The target is the LpdD-like chaperone-like domain-containing protein from the Terrabacteria group.

Target sequence: MKHLSYEAGEGIYRVEADVLVLGRDISAAICGGDTPHIGAVALASPRMSLADKEKTSASASVICVTGHKEDELARAAALKLAARFSCQTTVVAGIHIDDATEDDIRVLWKNYEAVMAKILEDLGAHL

Starting nanobody, numbered sequentially: QVQLQESGGGLVQPGGSLRLSCAASGTTSGLYFMGWYRQAPGKERELVASIYFSDDTNYAESVEGRFTISRDNVKNTLYLQMNSLKPEDTAMYYCRDFLRDSWGQGTQVTVSS

Predicted starting complex, target first:
């Protein structure tokens, strides 16, 4: 079982992902901020896009921990990876900064996007 | 604290179109990860469309090919273009900012023959 690690940013803005390759499928944990945790889990499956038949899309189910809000972060990551690599994908997400300012949100989001871009660029070589 | 206000709902005949808007105020950093939900009477609220990561989008299967989500970060506004409307699309529609966990108050869409 291959284990890959990706990261972007520093300190409370650091976002990191650990990815396990499970045969042809993917399990990822994405965390960041000042209090890493389990906020939500998503499972996505690839499917043919209904809007563009030549494009792979995905469908996902999400379980969110009571009081946490990462459900759509987990869903979005799982959907993207499942569609890009045409495989079953699980994502556990936990990204939070207490009392985040507008600048905190901007920086954390940029780092999240950078981690996703690294995964999307690199992971295909390991599948 | 971001405030979200939906508009553009209304009564429309089957096969018609509507464009929903969600205006955001109280943000200087922009709208990054946004979605539209809907809730029909007696049903649970469901995610209809989302926009994220460099304008990537996702849609519920029931609306894919008919609805288009988009955003304008100059105007801080999220849109939902709804085409080929069906009676089953009748619901209260809400916008959500996922990063800030903020919801609008909703706009009613009614599709009736």
């Amino acid at each position: 079982m291959k284990h890959l690690s990706y990261e972007a940013g520093e300190g409370i803005y650091r976002v990191e992902a650990d990815v396990l390759v499970l045969g042809r499928d993917i399990s990822a944990a994405i965390c960041g901020g000042d209090t890493p945790h389990i906020g939500a889990v998503a499972l996505a499956s690839p499917r043919m896009s209904l809007a563009d038949k030549e494009k792979t899309s995905a469908s996902a189910s999400v379980i969110c921990v009571t009081g946490h809000k990462e459900d759509e972060l987990a869903r979005a990551a799982a959907l993207k990876l499942a569609a890009r690599f045409s495989c079953q994908t699980t994502v556990v997400a936990g990204i939070h900064i207490d009392d985040a300012t507008e600048d905190d949100i901007r920086v954390l989001w940029k780092n999240y996007e950078a981690v996703m871009a690294k995964i999307l660029e690199d992971l295909g070589a390991h599948l | 604290q971001v405030q979200l206000q939906e508009s553009g709902g209304g009564l429309v005949q089957p096969g018609g179109s509507l464009r929903l808007s969600c205006a955001a105020s109280g943000t200087t950093s922009g709208l990054y990860f946004m979605g539209w939900y809907r809730q029909a009477p007696g049903k649970e609220r469901e995610l209809v469309a989302s926009i994220y990561f460099s304008d990537d989008t996702n849609y519920a299967e029931s609306v894919e090919g008919r609805f288009t989500i988009s955003r304008d970060n100059v105007k801080n506004t999220l849109y939902l273009q709804m085409n080929s409307l069906k009676p089953e699309d009748t619901a209260m529609y809400y916008c959500r900012d996922f990063l800030r966990d903020s919801w609008g108050q909703g706009t009613q869409v009614t599709v009736s023959s």

All structures and binding outcomes here are computed predictions rather than measurements.

## Candidate 1: T27K and F53E

Once T27K and F53E are made, the predicted interaction with the target is greatly strengthened. In CDR1, T27 hydrogen-bonds to target E102, which K27 only grazes. In CDR2, F53 packs against target E113 and M116, whereas E53 puts a like charge beside E113. Binder S29 gains a hydrogen bond to E102's backbone, and framework L47 reaches target E72, but the contacts hardly explain so large a gain. This candidate becomes the parent sequence.

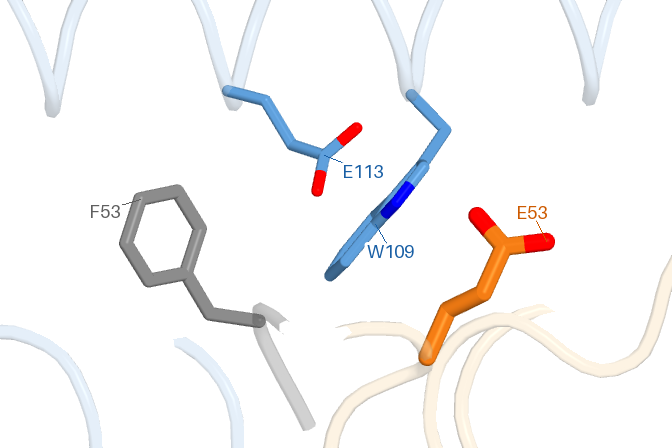
F53E with the old binder laid onto the new pose, showing the old side chain in gray, the new in orange, and target W109 and E113 in blue. Each close-up shows one of several predicted models, with close polar atoms joined by dashes; the discussion ignores those that don't recur across predictions.

## Candidate 2: S29E and Y52R

With S29E and Y52R, the binder is expected to grip far more loosely than the parent sequence. S29 hydrogen-bonds to target E102, while Y52 lies against target A76 and W109 and hydrogen-bonds to Y112. The candidate has no reliable pose. Charge repulsion from E102, or arginine in a largely nonpolar site, could be responsible.

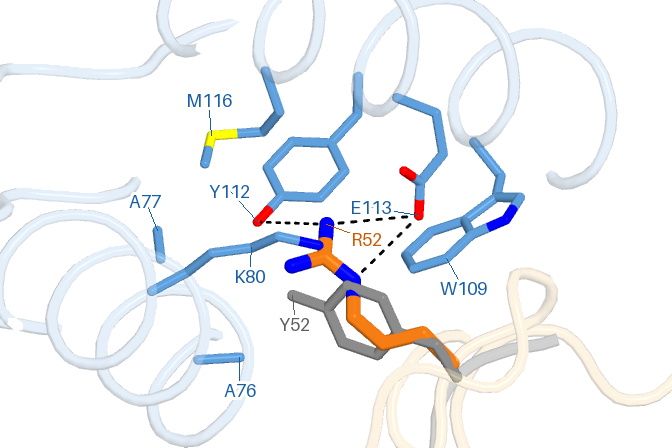
Y52R amid target A76, W109, Y112 and E113.

## Candidate 3: K27R and N58Y

Following K27R and N58Y, predicted binding is sharply reduced. R27 makes no lasting contact, and Y58 rests on target L79 as asparagine does. Binder Y32 gains a hydrogen bond to target R106 but leaves I105, and S29 loses part of its hold on target E102. A disturbed CDR1 may contribute.

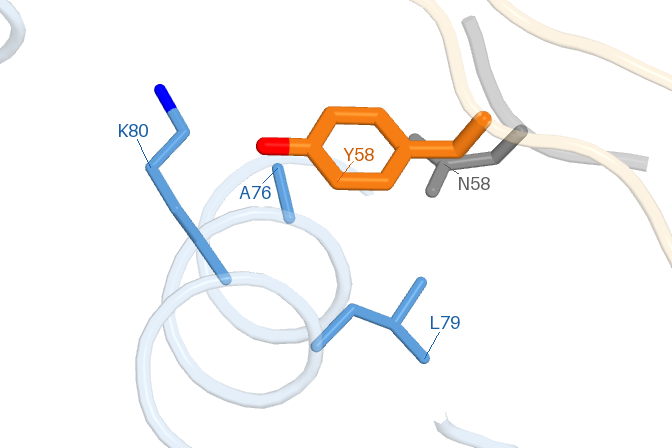
N58Y near target A76, L79 and K80.

## Candidate 4: Y52T and T57A

Two CDR2 swaps, Y52T and T57A, strengthen predicted binding. T52 keeps tyrosine's contact with target W109 but gives up A76 and Y112, so a large ring seems unnecessary here. Position 57 has no stable target contact either way, while framework E61 gains a hydrogen bond to target S59. Both swaps join the parent sequence.

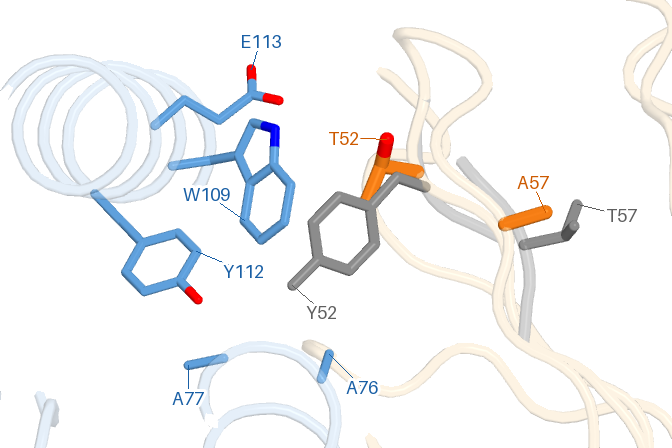
Y52T and T57A with target A76, W109 and Y112.

## Candidate 5: E53P and D56N

Once E53P and D56N are made, the modelled interaction is severely undermined. P53 packs on target W109 and removes the like charge near E113. N56, however, offers target K80 only a hydrogen bond where D56 forms a salt bridge. The lost charge pair, or proline's constraint on CDR2, may explain the drop.

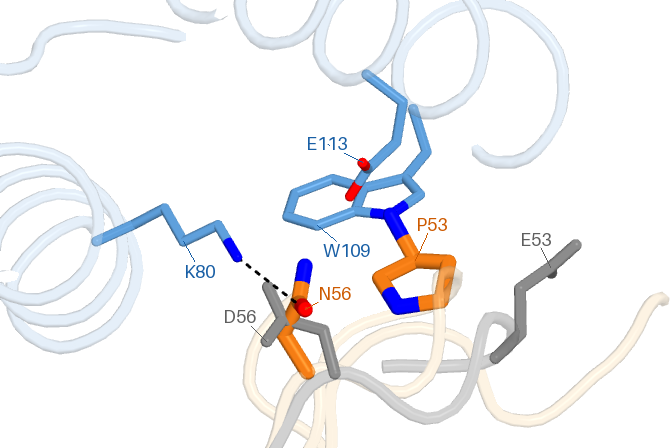
E53P and D56N near target K80, W109 and E113.

## Candidate 6: E53D and L99E

Given E53D and L99E, the binder is predicted to hold on much more loosely than the parent sequence. No dependable pose emerges. D53 shortens the acid near target E113, while E99 replaces a CDR3 leucine nestled against target I105 and W109. Burying a carboxylate on that hydrophobic patch is plausibly the greater cost.

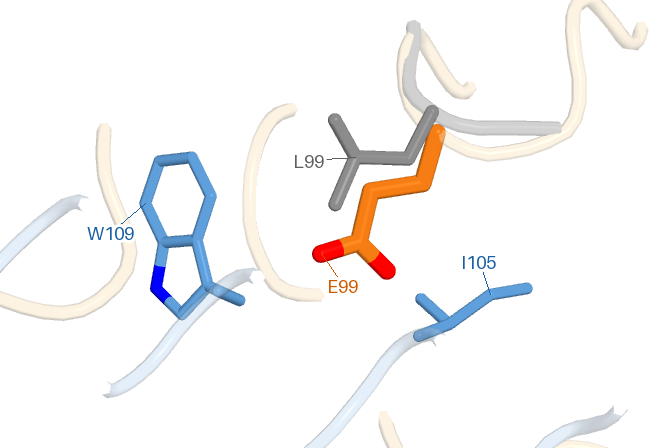
L99E laid onto the earlier pose, beside target I105 and W109.

## Candidate 7: K27R and F33Y

Following K27R and F33Y, computed binding falls steeply, and the pose becomes uncertain. K27 only brushes target E102, but F33 sits among target E72, L73, A76 and W109, where an added hydroxyl may fit poorly. K27R also appears in candidate 3, so it could share the blame.

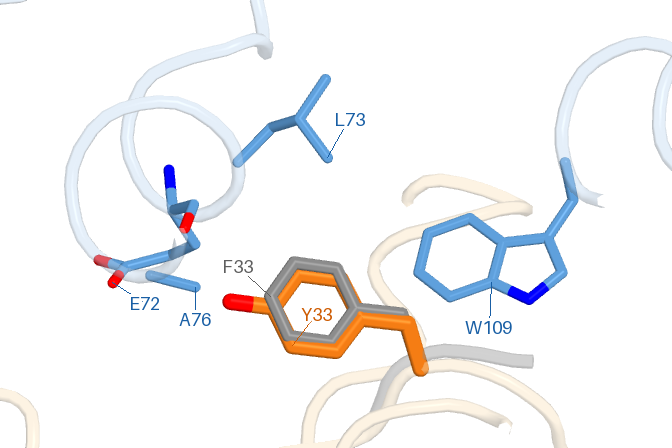
F33Y laid onto the earlier pose, among target E72, L73, A76 and W109.

## Candidate 8: E53P and F98Y

The CDR2 swap E53P and the CDR3 swap F98Y greatly weaken predicted binding. P53 lies against target E113, and Y98 packs on target E72 as phenylalanine does. Binder S50 gains a hydrogen bond to E72, while S29 loses much of its contact with target E102. The larger ring may shift the fit, though proline is equally suspect.

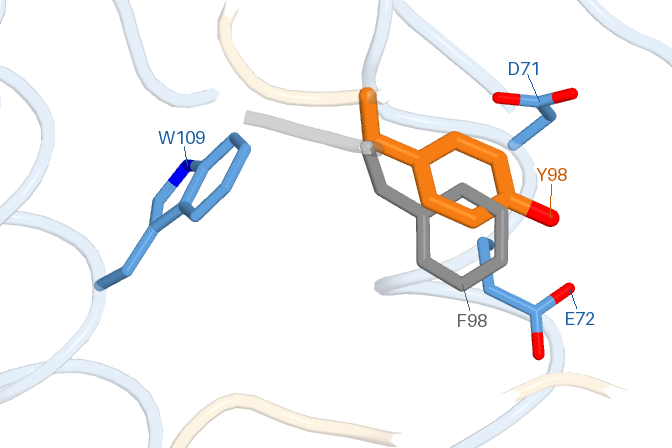
F98Y near target D71, E72 and W109.

## Candidate 9: Y32F and F33K

Once Y32F and F33K are made, the predicted interaction is badly undermined, with no trustworthy pose. Y32 packs against target I105, R106 and W109, and phenylalanine removes only its hydroxyl. Lysine at 33 is the likelier problem, exchanging a ring for a charge beside nonpolar target L73, A76 and W109.

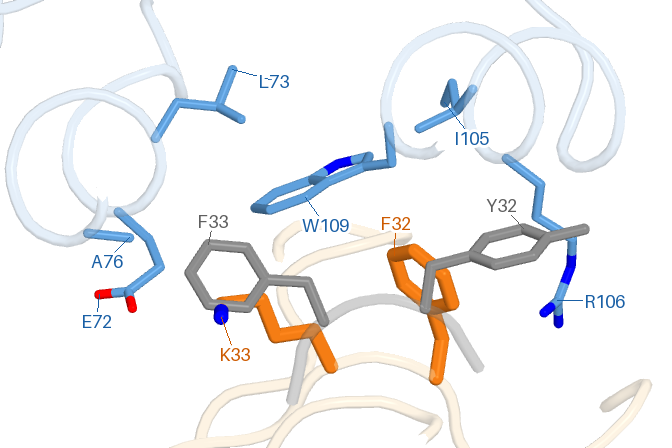
F33K and Y32F with target E72, L73, A76, I105, R106 and W109.

## Candidate 10: T28S and E53L

With T28S and E53L, the expected grip is far looser than that of the parent sequence. Position 28 skims target E102 either way, and L53 scarcely reaches target W109. Binder S29 loses some contact with E102, and framework Y37 stops packing on target E72. Removing the like charge near target E113 again brings no net benefit.

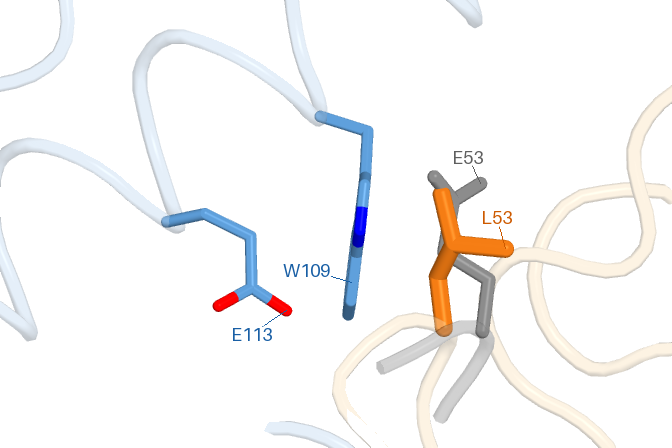
E53L near target W109 and E113.

## Candidate 11: E53A and R100K

Following E53A and R100K, modelled binding is greatly reduced. In CDR3, K100 preserves arginine's salt bridge to target E102 and its packing on I105. A53 only grazes target W109, and binder S29 again loosens from E102. These modest changes leave the size of the loss unexplained.

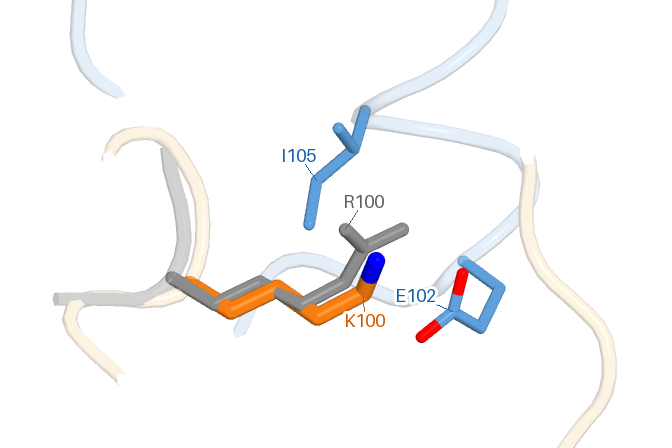
R100K beside target E102 and I105.

## Candidate 12: S54E and R100F

S54E in CDR2 and R100F in CDR3 sharply weaken predicted binding. S54 hydrogen-bonds to target E113, whereas E54 confronts it with another negative charge. F100 packs on target E102 and I105 but cannot form arginine's salt bridge, and binder S29 loses hydrogen bonds to E102. Both swaps plausibly deprive a target acid of a partner.

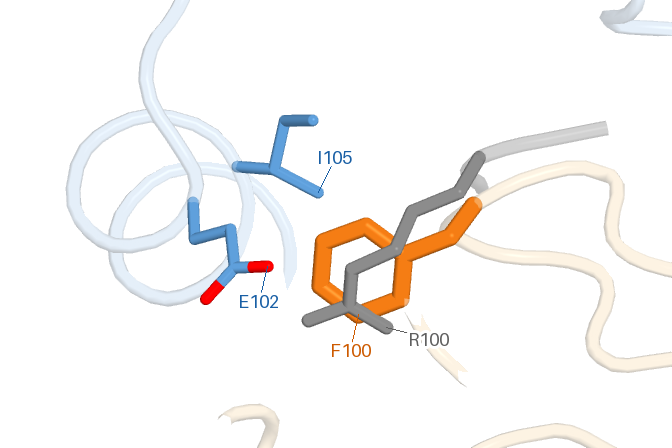
R100F beside target E102 and I105.

## Candidate 13: G30F and R96H

Once G30F and R96H are made, the computed interaction is heavily undermined. G30 brushes target E102, but F30 finds no lasting contact, and neighboring S29 loses its hydrogen bonds to E102. In CDR3, R96 forms a salt bridge with target D71, which the shorter, mostly neutral histidine does not replace.

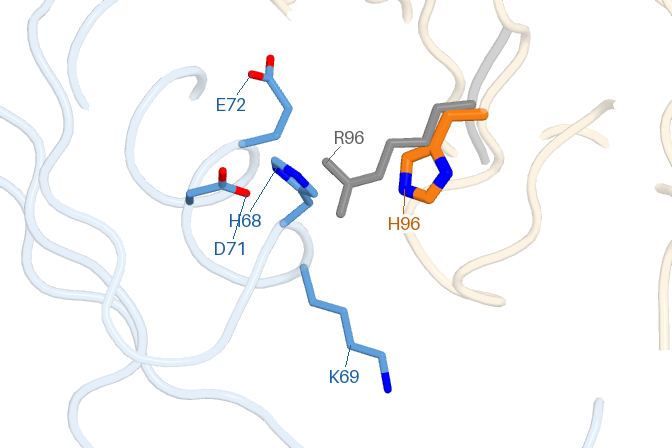
R96H near target H68, K69, D71 and E72.

## Candidate 14: N58G and D101K

Carrying N58G and D101K, the binder is expected to grip more loosely than the parent sequence. Glycine has no side chain to rest on target L79. At the end of CDR3, K101 still touches target K69, but a like charge replaces aspartate's salt bridge. Either loss could matter.

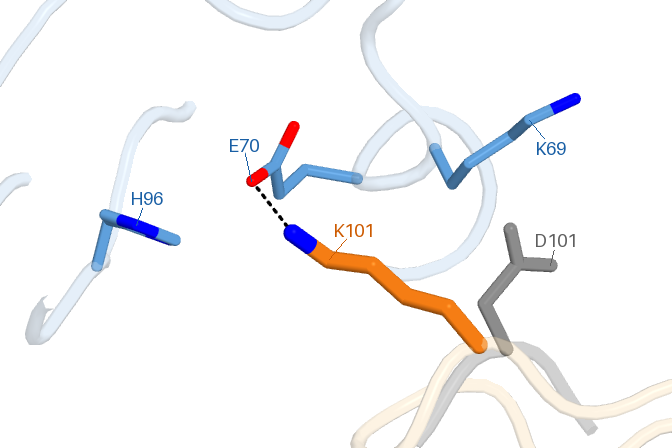
D101K near target K69 and E70.

## Candidate 15: Y32L and F33Y

Following Y32L and F33Y, predicted binding is reduced. L32 retains contact with target I105, R106 and W109, while Y33 keeps phenylalanine's neighbors and adds a hydrogen bond to the backbone of target E72. Tyrosine can therefore fit here. Binder E53 gains a salt bridge to target R106, but framework Y37 and L47 stop packing on E72, and framework E61 releases target S59, perhaps outweighing the gains.

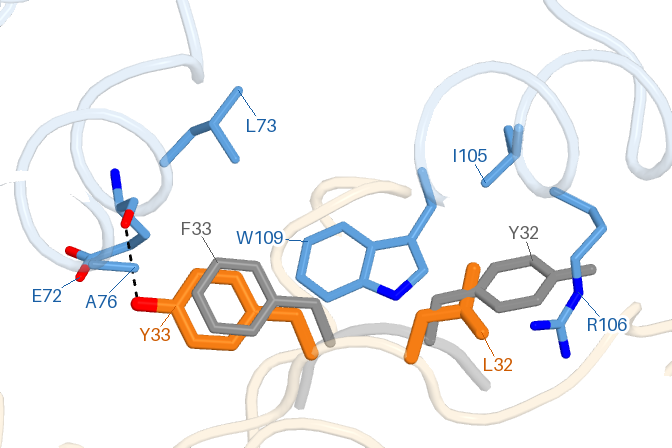
F33Y and Y32L with target E72, L73, A76, I105, R106 and W109.

## Candidate 16: S29P and N58D

S29P in CDR1 and N58D in CDR2 greatly weaken predicted binding, leaving no credible pose. Proline lacks both the hydroxyl and the backbone NH that serine can offer target E102. D58 introduces a charge where asparagine rests on hydrophobic target L79. Either could unsettle the interface.

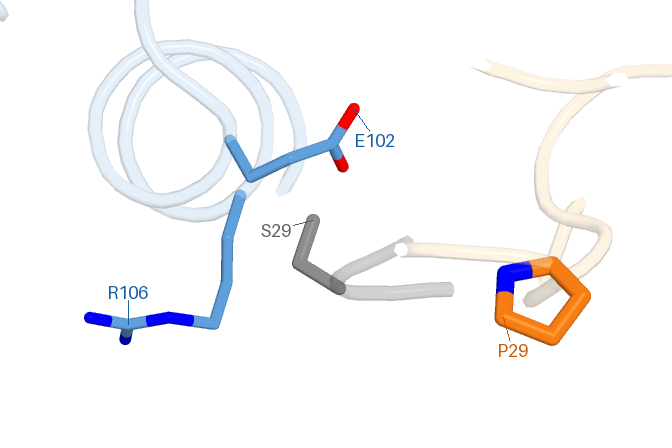
S29P laid onto the earlier pose, near target E102 and R106.

## Candidate 17: G30S and F98V

Once G30S and F98V are made, the modelled interaction is strengthened. S30 makes no stable target contact, and the smaller V98 still packs on target E72. Binder L99 now reaches target L73, E53 hydrogen-bonds to target W109, and framework E64 bonds to the backbone of target L50. Less bulk at 98 may let CDR3 settle closer. S29 loses some contact with target E102, so that loss alone need not be decisive. Both swaps enter the parent sequence.

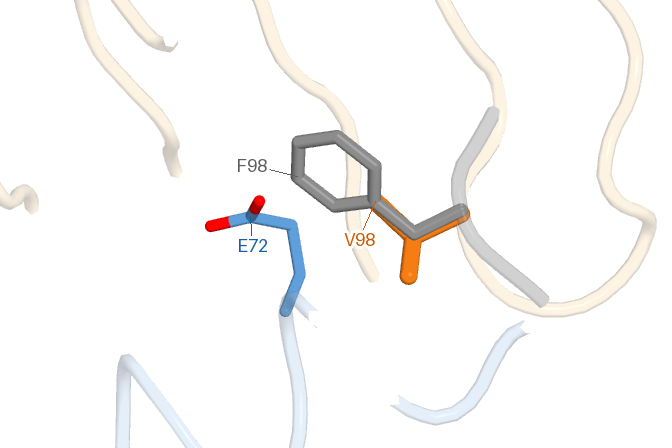
F98V beside target E72.

## Candidate 18: D56E and D101L

With D56E and D101L, the predicted grip is looser than that of the parent sequence. E56 keeps the salt bridge to target K80, and L101 packs on target K69 as aspartate does. Framework E64 trades its hydrogen bond to target L50 for one to S49, and binder L99 gains a backbone bond to K69. The contacts give no clear cause, though leucine cannot complement K69's charge.

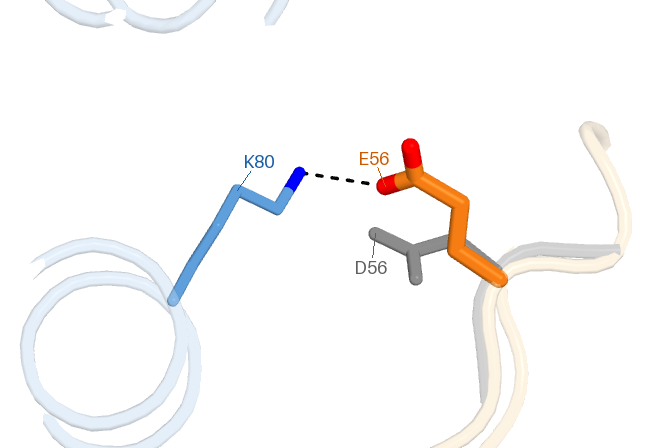
D56E beside target K80.

## What the target wants

Candidate 17 is the best design overall, predicted to bind far better than the start and with a confidently modelled interface. It carries T27K, G30S, Y52T, F53E, T57A and F98V.

Final sequence: QVQLQESGGGLVQPGGSLRLSCAASGKTSSLYFMGWYRQAPGKERELVASITESDDANYAESVEGRFTISRDNVKNTLYLQMNSLKPEDTAMYYCRDVLRDSWGQGTQVTVSS

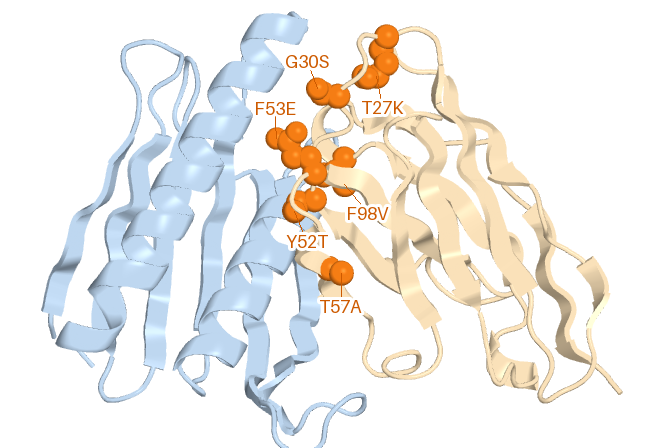
The final complex, with the target in pale blue, the binder in pale orange and side chains changed from the start as orange spheres.

The predictions favor a hydrophobic center, with binder Y32, F33 and L99 covering target L73, A76, I105 and W109. Compact side chains at binder positions 52 and 98 suffice against target W109 and E72, and N58 rests on target L79.

Around this center, they favor complementary charges: binder D56 with target K80, R96 with target D71, R100 with target E102, and framework E61 and E64 with target R47. They also favor keeping serine at binder positions 29 and 54, aspartate at 101, and glutamate at 53 despite its acidic neighbor.

Designs fare worse in the predictions with a charge at binder position 33, 52 or 99, proline at 29 or 53, or a broken salt bridge. Because every swap comes paired with another, each single-position preference remains an inference.